The target, a gamma-glutamylcyclotransferase AIG2-like domain-containing protein from a dsDNA virus: MKRTALVYGTLRPGNGERVTVSGFKMFNIGWFPGIVRGDGEIVCERVEVKDDEHLASLDRYEGYSEENPESSLYTRQLHGDDFIYVYNCSVNEDTEVEGGDWLEFTGETRGRNAHLATLELNQGVGG
The binder at the start, a minibinder of 94 residues: SLYLTEEEKEEKKEEIKEIINEAKEKALKKVPKVKNDEDYVNLTEEFNKEIDKKIKEAGLEEYIKKNDELKFYVRRVIKEALQEILSRVKKLQQ

Predicted starting complex, target first:
Amino acid sequence: MKRTALVYGTLRPGNGERVTVSGFKMFNIGWFPGIVRGDGEIVCERVEVKDDEHLASLDRYEGYSEENPESSLYTRQLHGDDFIYVYNCSVNEDTEVEGGDWLEFTGETRGRNAHLATLELNQGVGG
Amino acid sequence: SLYLTEEEKEEKKEEIKEIINEAKEKALKKVPKVKNDEDYVNLTEEFNKEIDKKIKEAGLEEYIKKNDELKFYVRRVIKEALQEILSRVKKLQQ
Repeated sequence: MKRTALVYGTLRPGNGERVTVSGFKMFNIGWFPGIVRGDGEIVCERVEVKDDEHLASLDRYEGYSEENPESSLYTRQLHGDDFIYVYNCSVNEDTEVEGGDWLEFTGETRGRNAHLATLELNQGVGG
Repeated sequence: SLYLTEEEKEEKKEEIKEIINEAKEKALKKVPKVKNDEDYVNLTEEFNKEIDKKIKEAGLEEYIKKNDELKFYVRRVIKEALQEILSRVKKLQQ
């Protein structure tokens, strides 16, 4: 069975399958966004999770530990059949990203500098 | 993307790592004072402000903006630092 993730921030390819997701609010954490559950919409892109090693690399990048989810920076959750990383810390409500679109907010046309772990090692451009 | 040689990229990464590690160590010293969610938010905002300030002072801002590898590196090292800070906060609350 093909596994997929919804990425909304630094991992966005910029040219992938765009998916608008309700039920989340996006916040500017500083150098990257975080989403929390709430009354809002966020703009995501769906990407394939190729295997367990790839998923483990995403977990490591997001700071998710299955052993210690309460102390993880993000928790990996399901939204439908898609994995999504939800910020696991308190946020400053004044830093909400209006429109929930990280690339629009930052003015970047794609997330070339944010790749899935395997792509990060070998793919600097073109997503 | 701003072109840098591999040696230049490694020099910038070293500077970036030192900046973030210093900010992390300052934040870790304040963790025992974190008693609630608001304290945690304030701590991480100070951490981010310190990093932003030092990156600007070191003249790294434009390099990071225009070089995807540096941009990714900064974000990765910051996330690793925040994960360590959060873990320490949670451990002290046990």

Where do the two meet? On the target, the loop residues W31 and F32 offer broad aromatic surface, with Y61 and E62 on a helix close by. S90, V91 and N92 form one edge of the site, near C89. E108 and R112 bring opposite charges to another. The binder covers all this with helices 2, 3 and 4. No laboratory has tested any of it: the structures are computed, and each verdict rests on how a structure prediction model rates the interface.

## Trial 1: position 68

Start at the beginning of helix 4, where the binder's D68 packs on the target's R112 and forms a salt bridge with it. Say what D68→E does to the interaction with the target.

Prediction: it loosens the interaction, so D68 stays. E68 hardly meets R112, and the salt bridge is gone. The charge is unchanged, so the likely culprit is the longer side chain, which seems to fit this spot less well.

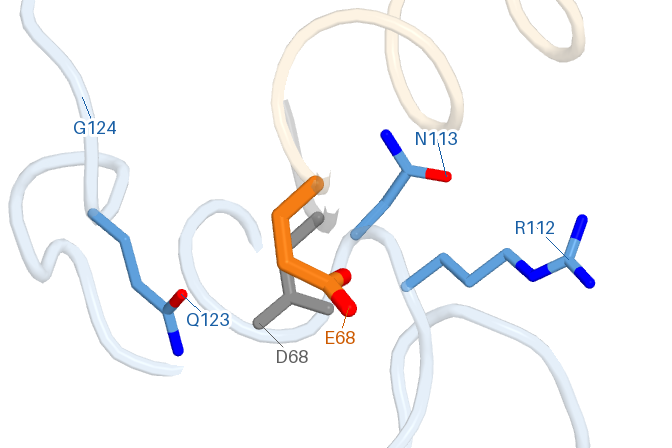
D68→E in close-up, with the old side chain gray, the new one orange and the target's R112, N113, Q123 and G124 blue. The close-ups each come from a single predicted structure, whose polar contacts are dashed; the description keeps to bonds found in a majority of the models.

## Trial 2: positions 72 and 78

Further along helix 4, F72 packs on the target's Y61 and N113, and I78 packs on W31 and F32. Two substitutions arrive together, F72→I and I78→Y. Rank the variant against the best design so far: which binds the target more strongly?

Prediction: the reference binds far more strongly, and it is kept. The model settles on no reliable placement for the variant, so there are no new contacts to interpret. Nor can the loss be assigned to either substitution.

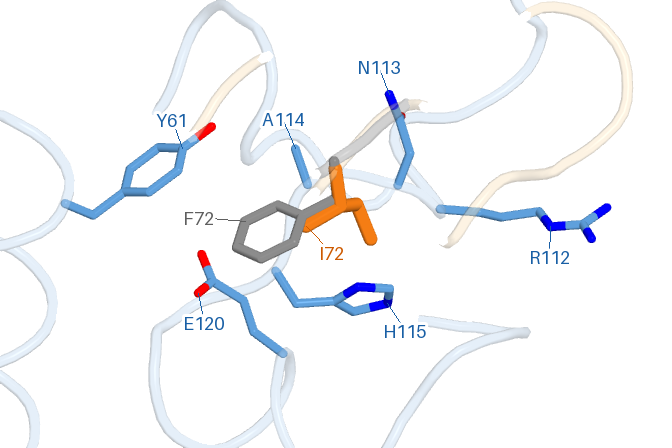
F72→I, with the variant laid onto the earlier design's pose, near the target's Y61, R112, N113, A114, H115 and E120.

## Trial 3: position 75

Mid-helix 4, R75 packs on the target's T10 and W31, hydrogen-bonds to the backbone of W31 and pairs with E108. In which direction does R75→E, a full reversal of charge, push binding?

Prediction: upward, and E75 is carried forward. It packs on T10 and R112, forms a salt bridge with R112 and hydrogen-bonds to N113, while the binder's K71 loses its salt bridge with E108. A negative side chain probably suits the positive R112 better than another arginine does.

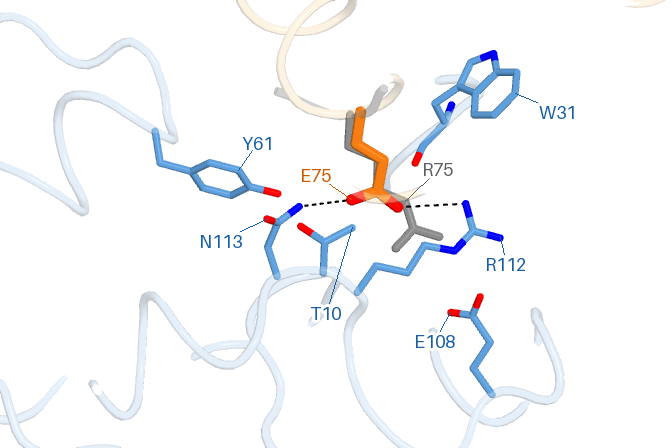
R75→E beside the target's T10, W31, Y61, E108, R112 and N113.

## Trial 4: position 75 again

E75 now holds T10, R112 and N113. Keep the charge but shorten the side chain: characterise the binding outcome of E75→D.

Prediction: binding is about unchanged, and E75 stays. D75 keeps the salt bridge with R112 and the hydrogen bond to N113, and it swaps T10 for Y61. Retaining the negative charge may be what matters most here.

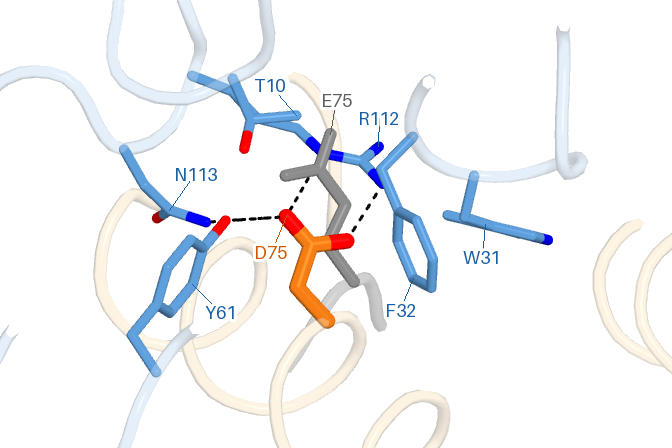
E75→D beside the target's T10, W31, F32, Y61, R112 and N113.

## Trial 5: position 68 again

With E75 in place, D68 no longer has a steady contact with the target. Say what D68→P does to the interaction.

Prediction: nothing notable; the interaction holds, and D68 is retained. P68 only grazes R112, while K71 regains its salt bridge with E108. The aspartate had little left to lose, which may be why removing its charge costs so little.

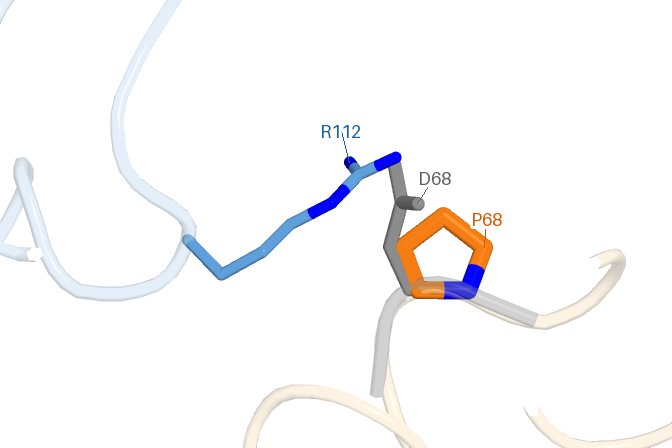
D68→P beside the target's R112.

## Trial 6: position 79

K79, in helix 4, packs on the target's F32, Y61 and L73 and forms a salt bridge with E62. Rank K79→V against the best design so far: which binds more strongly?

Prediction: the reference, by a wide margin, so K79 stays. V79 still packs on F32 and L73, but contact with Y61 and the salt bridge are both lost. Valine is shorter and uncharged, so it probably cannot replace lysine's pairing with E62.

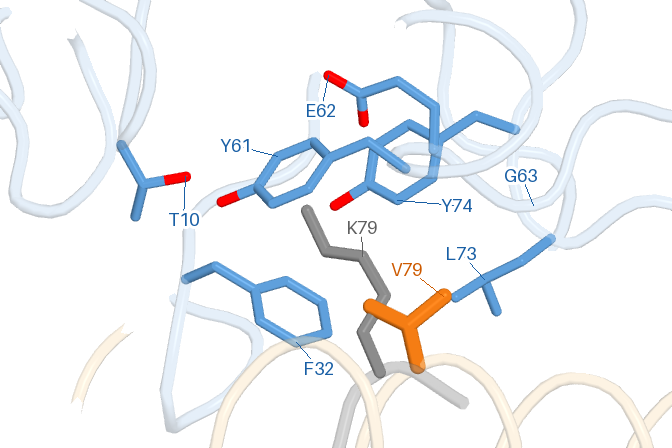
K79→V beside the target's T10, F32, Y61, E62, G63, L73 and Y74.

## Trial 7: positions 64 and 79

I64, in helix 3, packs on the target's W31, and K79 keeps the contacts just described. In which direction do I64→F and K79→R, made together, push binding?

Prediction: downward, and neither is adopted. Yet F64 still packs on W31, and R79 keeps F32, Y61, L73 and the salt bridge with E62. The contacts do not explain the loss, and the pairing hides which substitution is responsible.

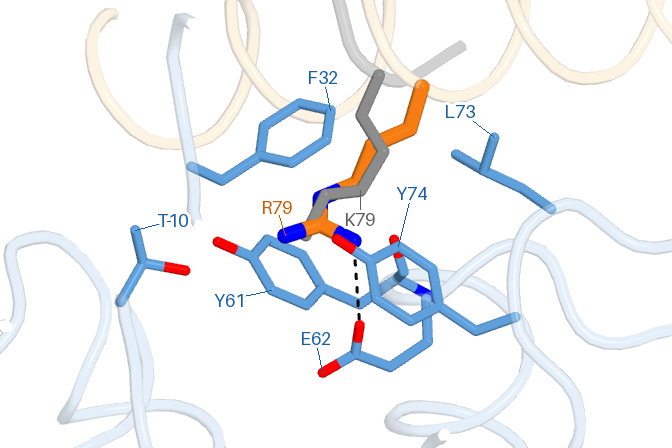
K79→R beside the target's T10, F32, Y61, E62, L73 and Y74.

## Trial 8: position 40

At the other edge of the site, Y40 in helix 2 packs on the target's C89. Characterise the binding outcome of Y40→W.

Prediction: greatly improved binding, and W40 is carried forward. Its listed contact is the same, C89. Tryptophan's larger aromatic surface is a plausible reason, though the contacts alone do not account for so large a gain.

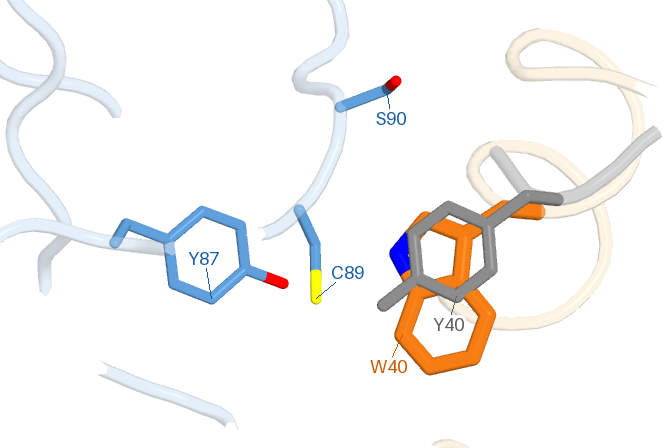
Y40→W beside the target's Y87, C89 and S90.

## Trial 9: position 51

I51, in helix 2, sits at the fringe of W31 and makes only slight contact. Say what I51→L does to the interaction with the target.

Prediction: it makes no notable difference, and I51 stays. L51 does pack on W31, and W40 gains a hydrogen bond to Y87, but I55 lets go of W31 and K79 of Y61. Gains and losses may roughly cancel between two greasy side chains of equal size.

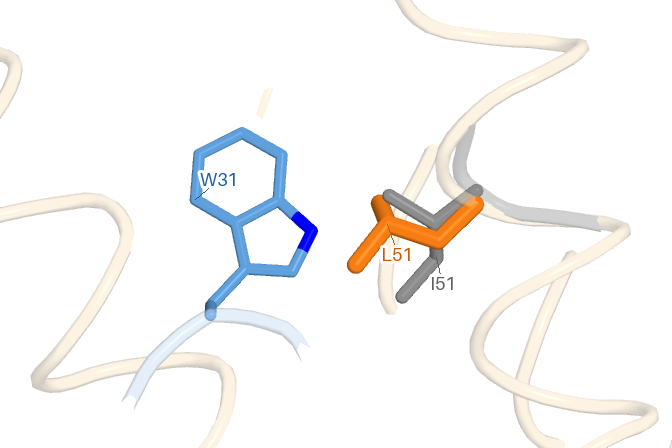
I51→L beside the target's W31.

## Trial 10: position 41

V41, in helix 2, packs on the target's S90, V91 and N92. Rank V41→I against the best design so far: which binds more strongly?

Prediction: neither; they look equivalent, and V41 stays. I41 packs on the same three residues, so the extra bulk seems to find nothing new to touch.

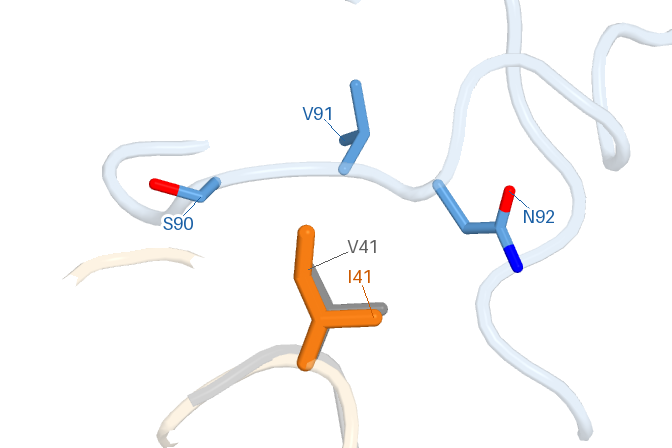
V41→I beside the target's S90, V91 and N92.

## Trial 11: positions 75 and 90

E75 holds T10, R112 and N113, while K90, toward the end of helix 4, packs on the target's S71. In which direction do E75→D and K90→A together push binding?

Prediction: sharply downward, and both are dropped. D75 keeps R112 but loses T10 and the hydrogen bond to N113, and A90 scarcely reaches S71. E75→D alone made little difference earlier, before W40 was present. That casts some suspicion on K90→A, but no trial isolates it.

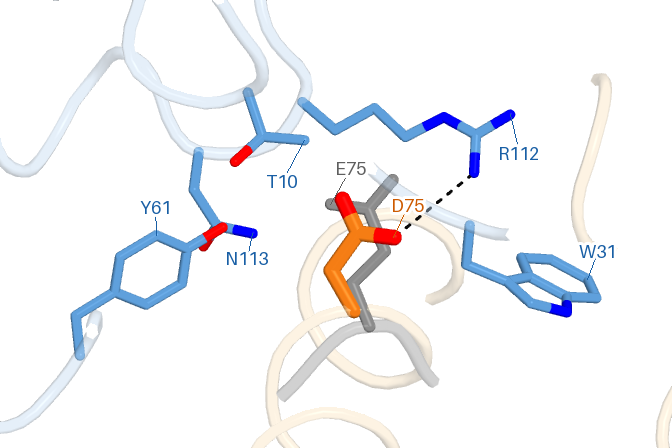
E75→D beside the target's T10, W31, Y61, R112 and N113.

## Trial 12: position 79 again

K79 packs on F32 and Y61 and pairs with E62. Characterise the binding outcome of K79→Q, which stays polar but gives up the charge.

Prediction: impaired binding, so K79 remains. Q79 packs on F32 and hydrogen-bonds to the backbone of Y61 and E62. Those bonds apparently do not make up for the salt bridge, which a neutral side chain cannot form.

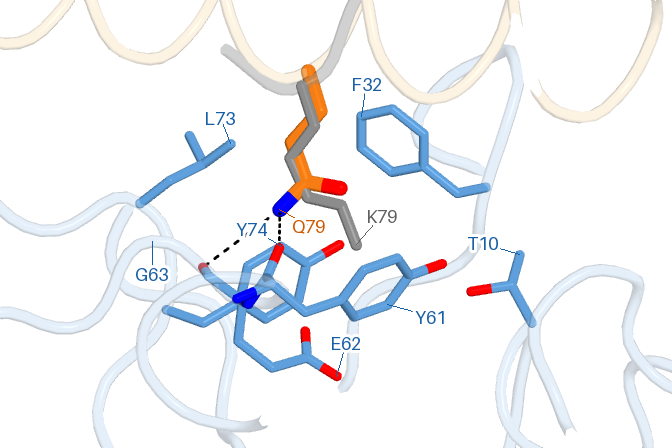
K79→Q beside the target's T10, F32, Y61, E62, G63, L73 and Y74.

## Trial 13: positions 74 and 79

V74, in helix 4, packs on the target's W31, and K79 is as before. Say what V74→L and K79→D together do to the interaction.

Prediction: they loosen it severely, and the reference is kept. No trustworthy pose emerges, so no contacts can be compared. A negative D79 facing the negative E62 is a likely problem, but the share owed to V74→L is unknown.

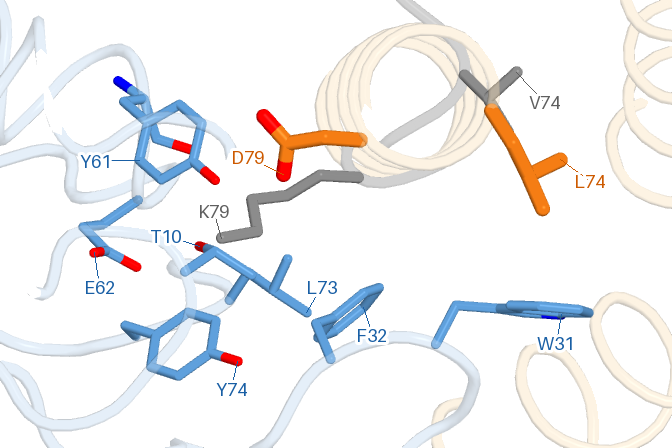
V74→L and K79→D beside the target's T10, W31, F32, Y61, E62, L73 and Y74.

## Trial 14: positions 40 and 69

W40 packs on C89, and E69, in helix 4, packs on the target's G126. Rank the variant carrying W40→Y and E69→N against the best design so far: which binds more strongly?

Prediction: the reference, so W40 and E69 both stay. Y40 still packs on C89, while N69 has no steady contact. The result agrees with the earlier preference for tryptophan at 40, though E69→N may share the blame.

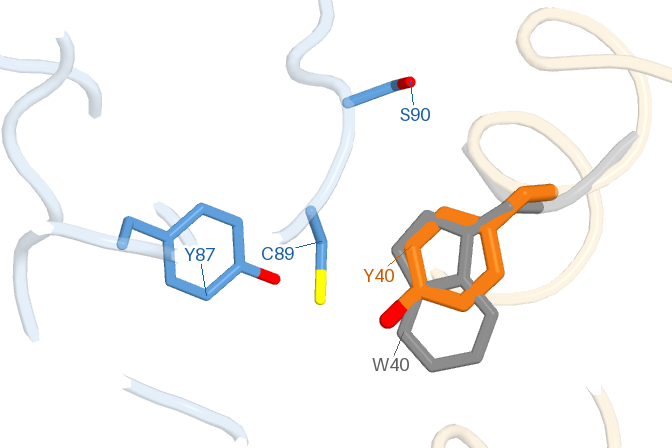
W40→Y beside the target's Y87, C89 and S90.

## Trial 15: positions 68 and 78

D68 has no steady contact, while I78 packs on W31 and F32. In which direction do D68→P and I78→S together push binding?

Prediction: upward, and both are carried forward. P68 packs on R112, K71 regains its salt bridge with E108, and F72 packs on R112 and forms a backbone hydrogen bond to N113. S78 barely touches W31 and F32, as expected of a small polar side chain. The gains elsewhere may outweigh that loss, but neither substitution can be credited alone.

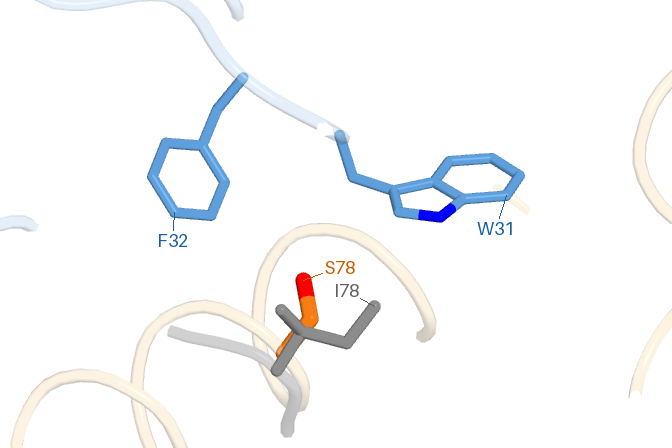
I78→S beside the target's W31 and F32.

## Trial 16: position 71

K71, in helix 4, packs on the target's E108 and R112 and forms a salt bridge with E108. Characterise the binding outcome of K71→A.

Prediction: about unchanged binding, and K71 stays. A71 still packs on R112, but the salt bridge is gone, as is P68's packing on R112. The pairing with E108 seems to contribute little.

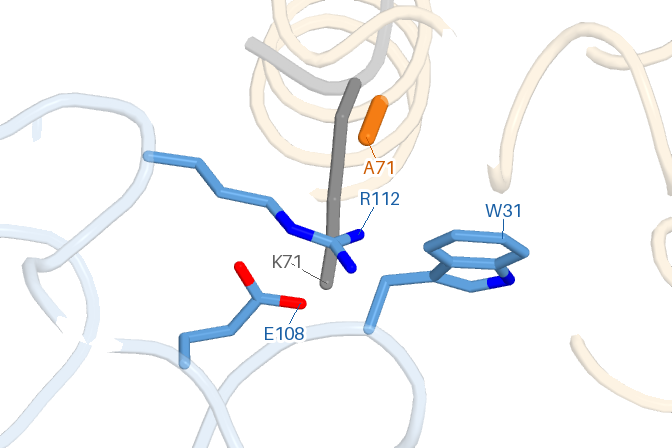
K71→A beside the target's W31, E108 and R112.

## The design that remains

The best design overall is the one from trial 15. It carries Y40→W, D68→P, R75→E and I78→S, and is predicted to bind far more strongly than the start: SLYLTEEEKEEKKEEIKEIINEAKEKALKKVPKVKNDEDWVNLTEEFNKEIDKKIKEAGLEEYIKKNPELKFYVERVSKEALQEILSRVKKLQQ

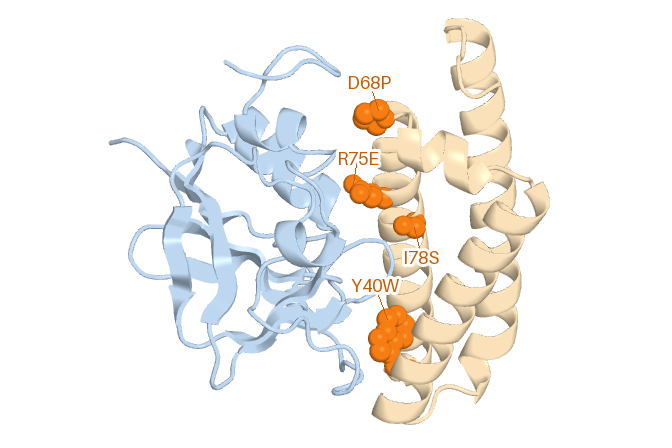
The whole final complex, target pale blue and binder pale orange, with the side chains that differ from the start as orange spheres.

## What this target wants

What do the predictions favor? At position 79, a lysine that reaches E62 while packing on F32 and Y61. Valine and glutamine both lose ground there, and arginine and aspartate fare no better, though each was tried only in company. At position 40, beside C89, they favor a large aromatic, tryptophan over tyrosine.

At position 75, near R112 and N113, they favor a negative side chain over arginine. Glutamate is the safer choice, since aspartate matched it alone but sat in a much weaker pair. Around W31 and F32, greasy residues such as I55, I64, V74 and L82 supply the packing, yet position 78 can apparently give up its isoleucine when proline sits at 68. Positions 41, 51 and 71 tolerate the single changes tried.

What should be avoided? Above all, losing the positive charge opposite E62. Be wary, too, of changing F72 and I78 together to isoleucine and tyrosine, or of trimming K90 while shortening E75; which member of each pair does the harm remains open.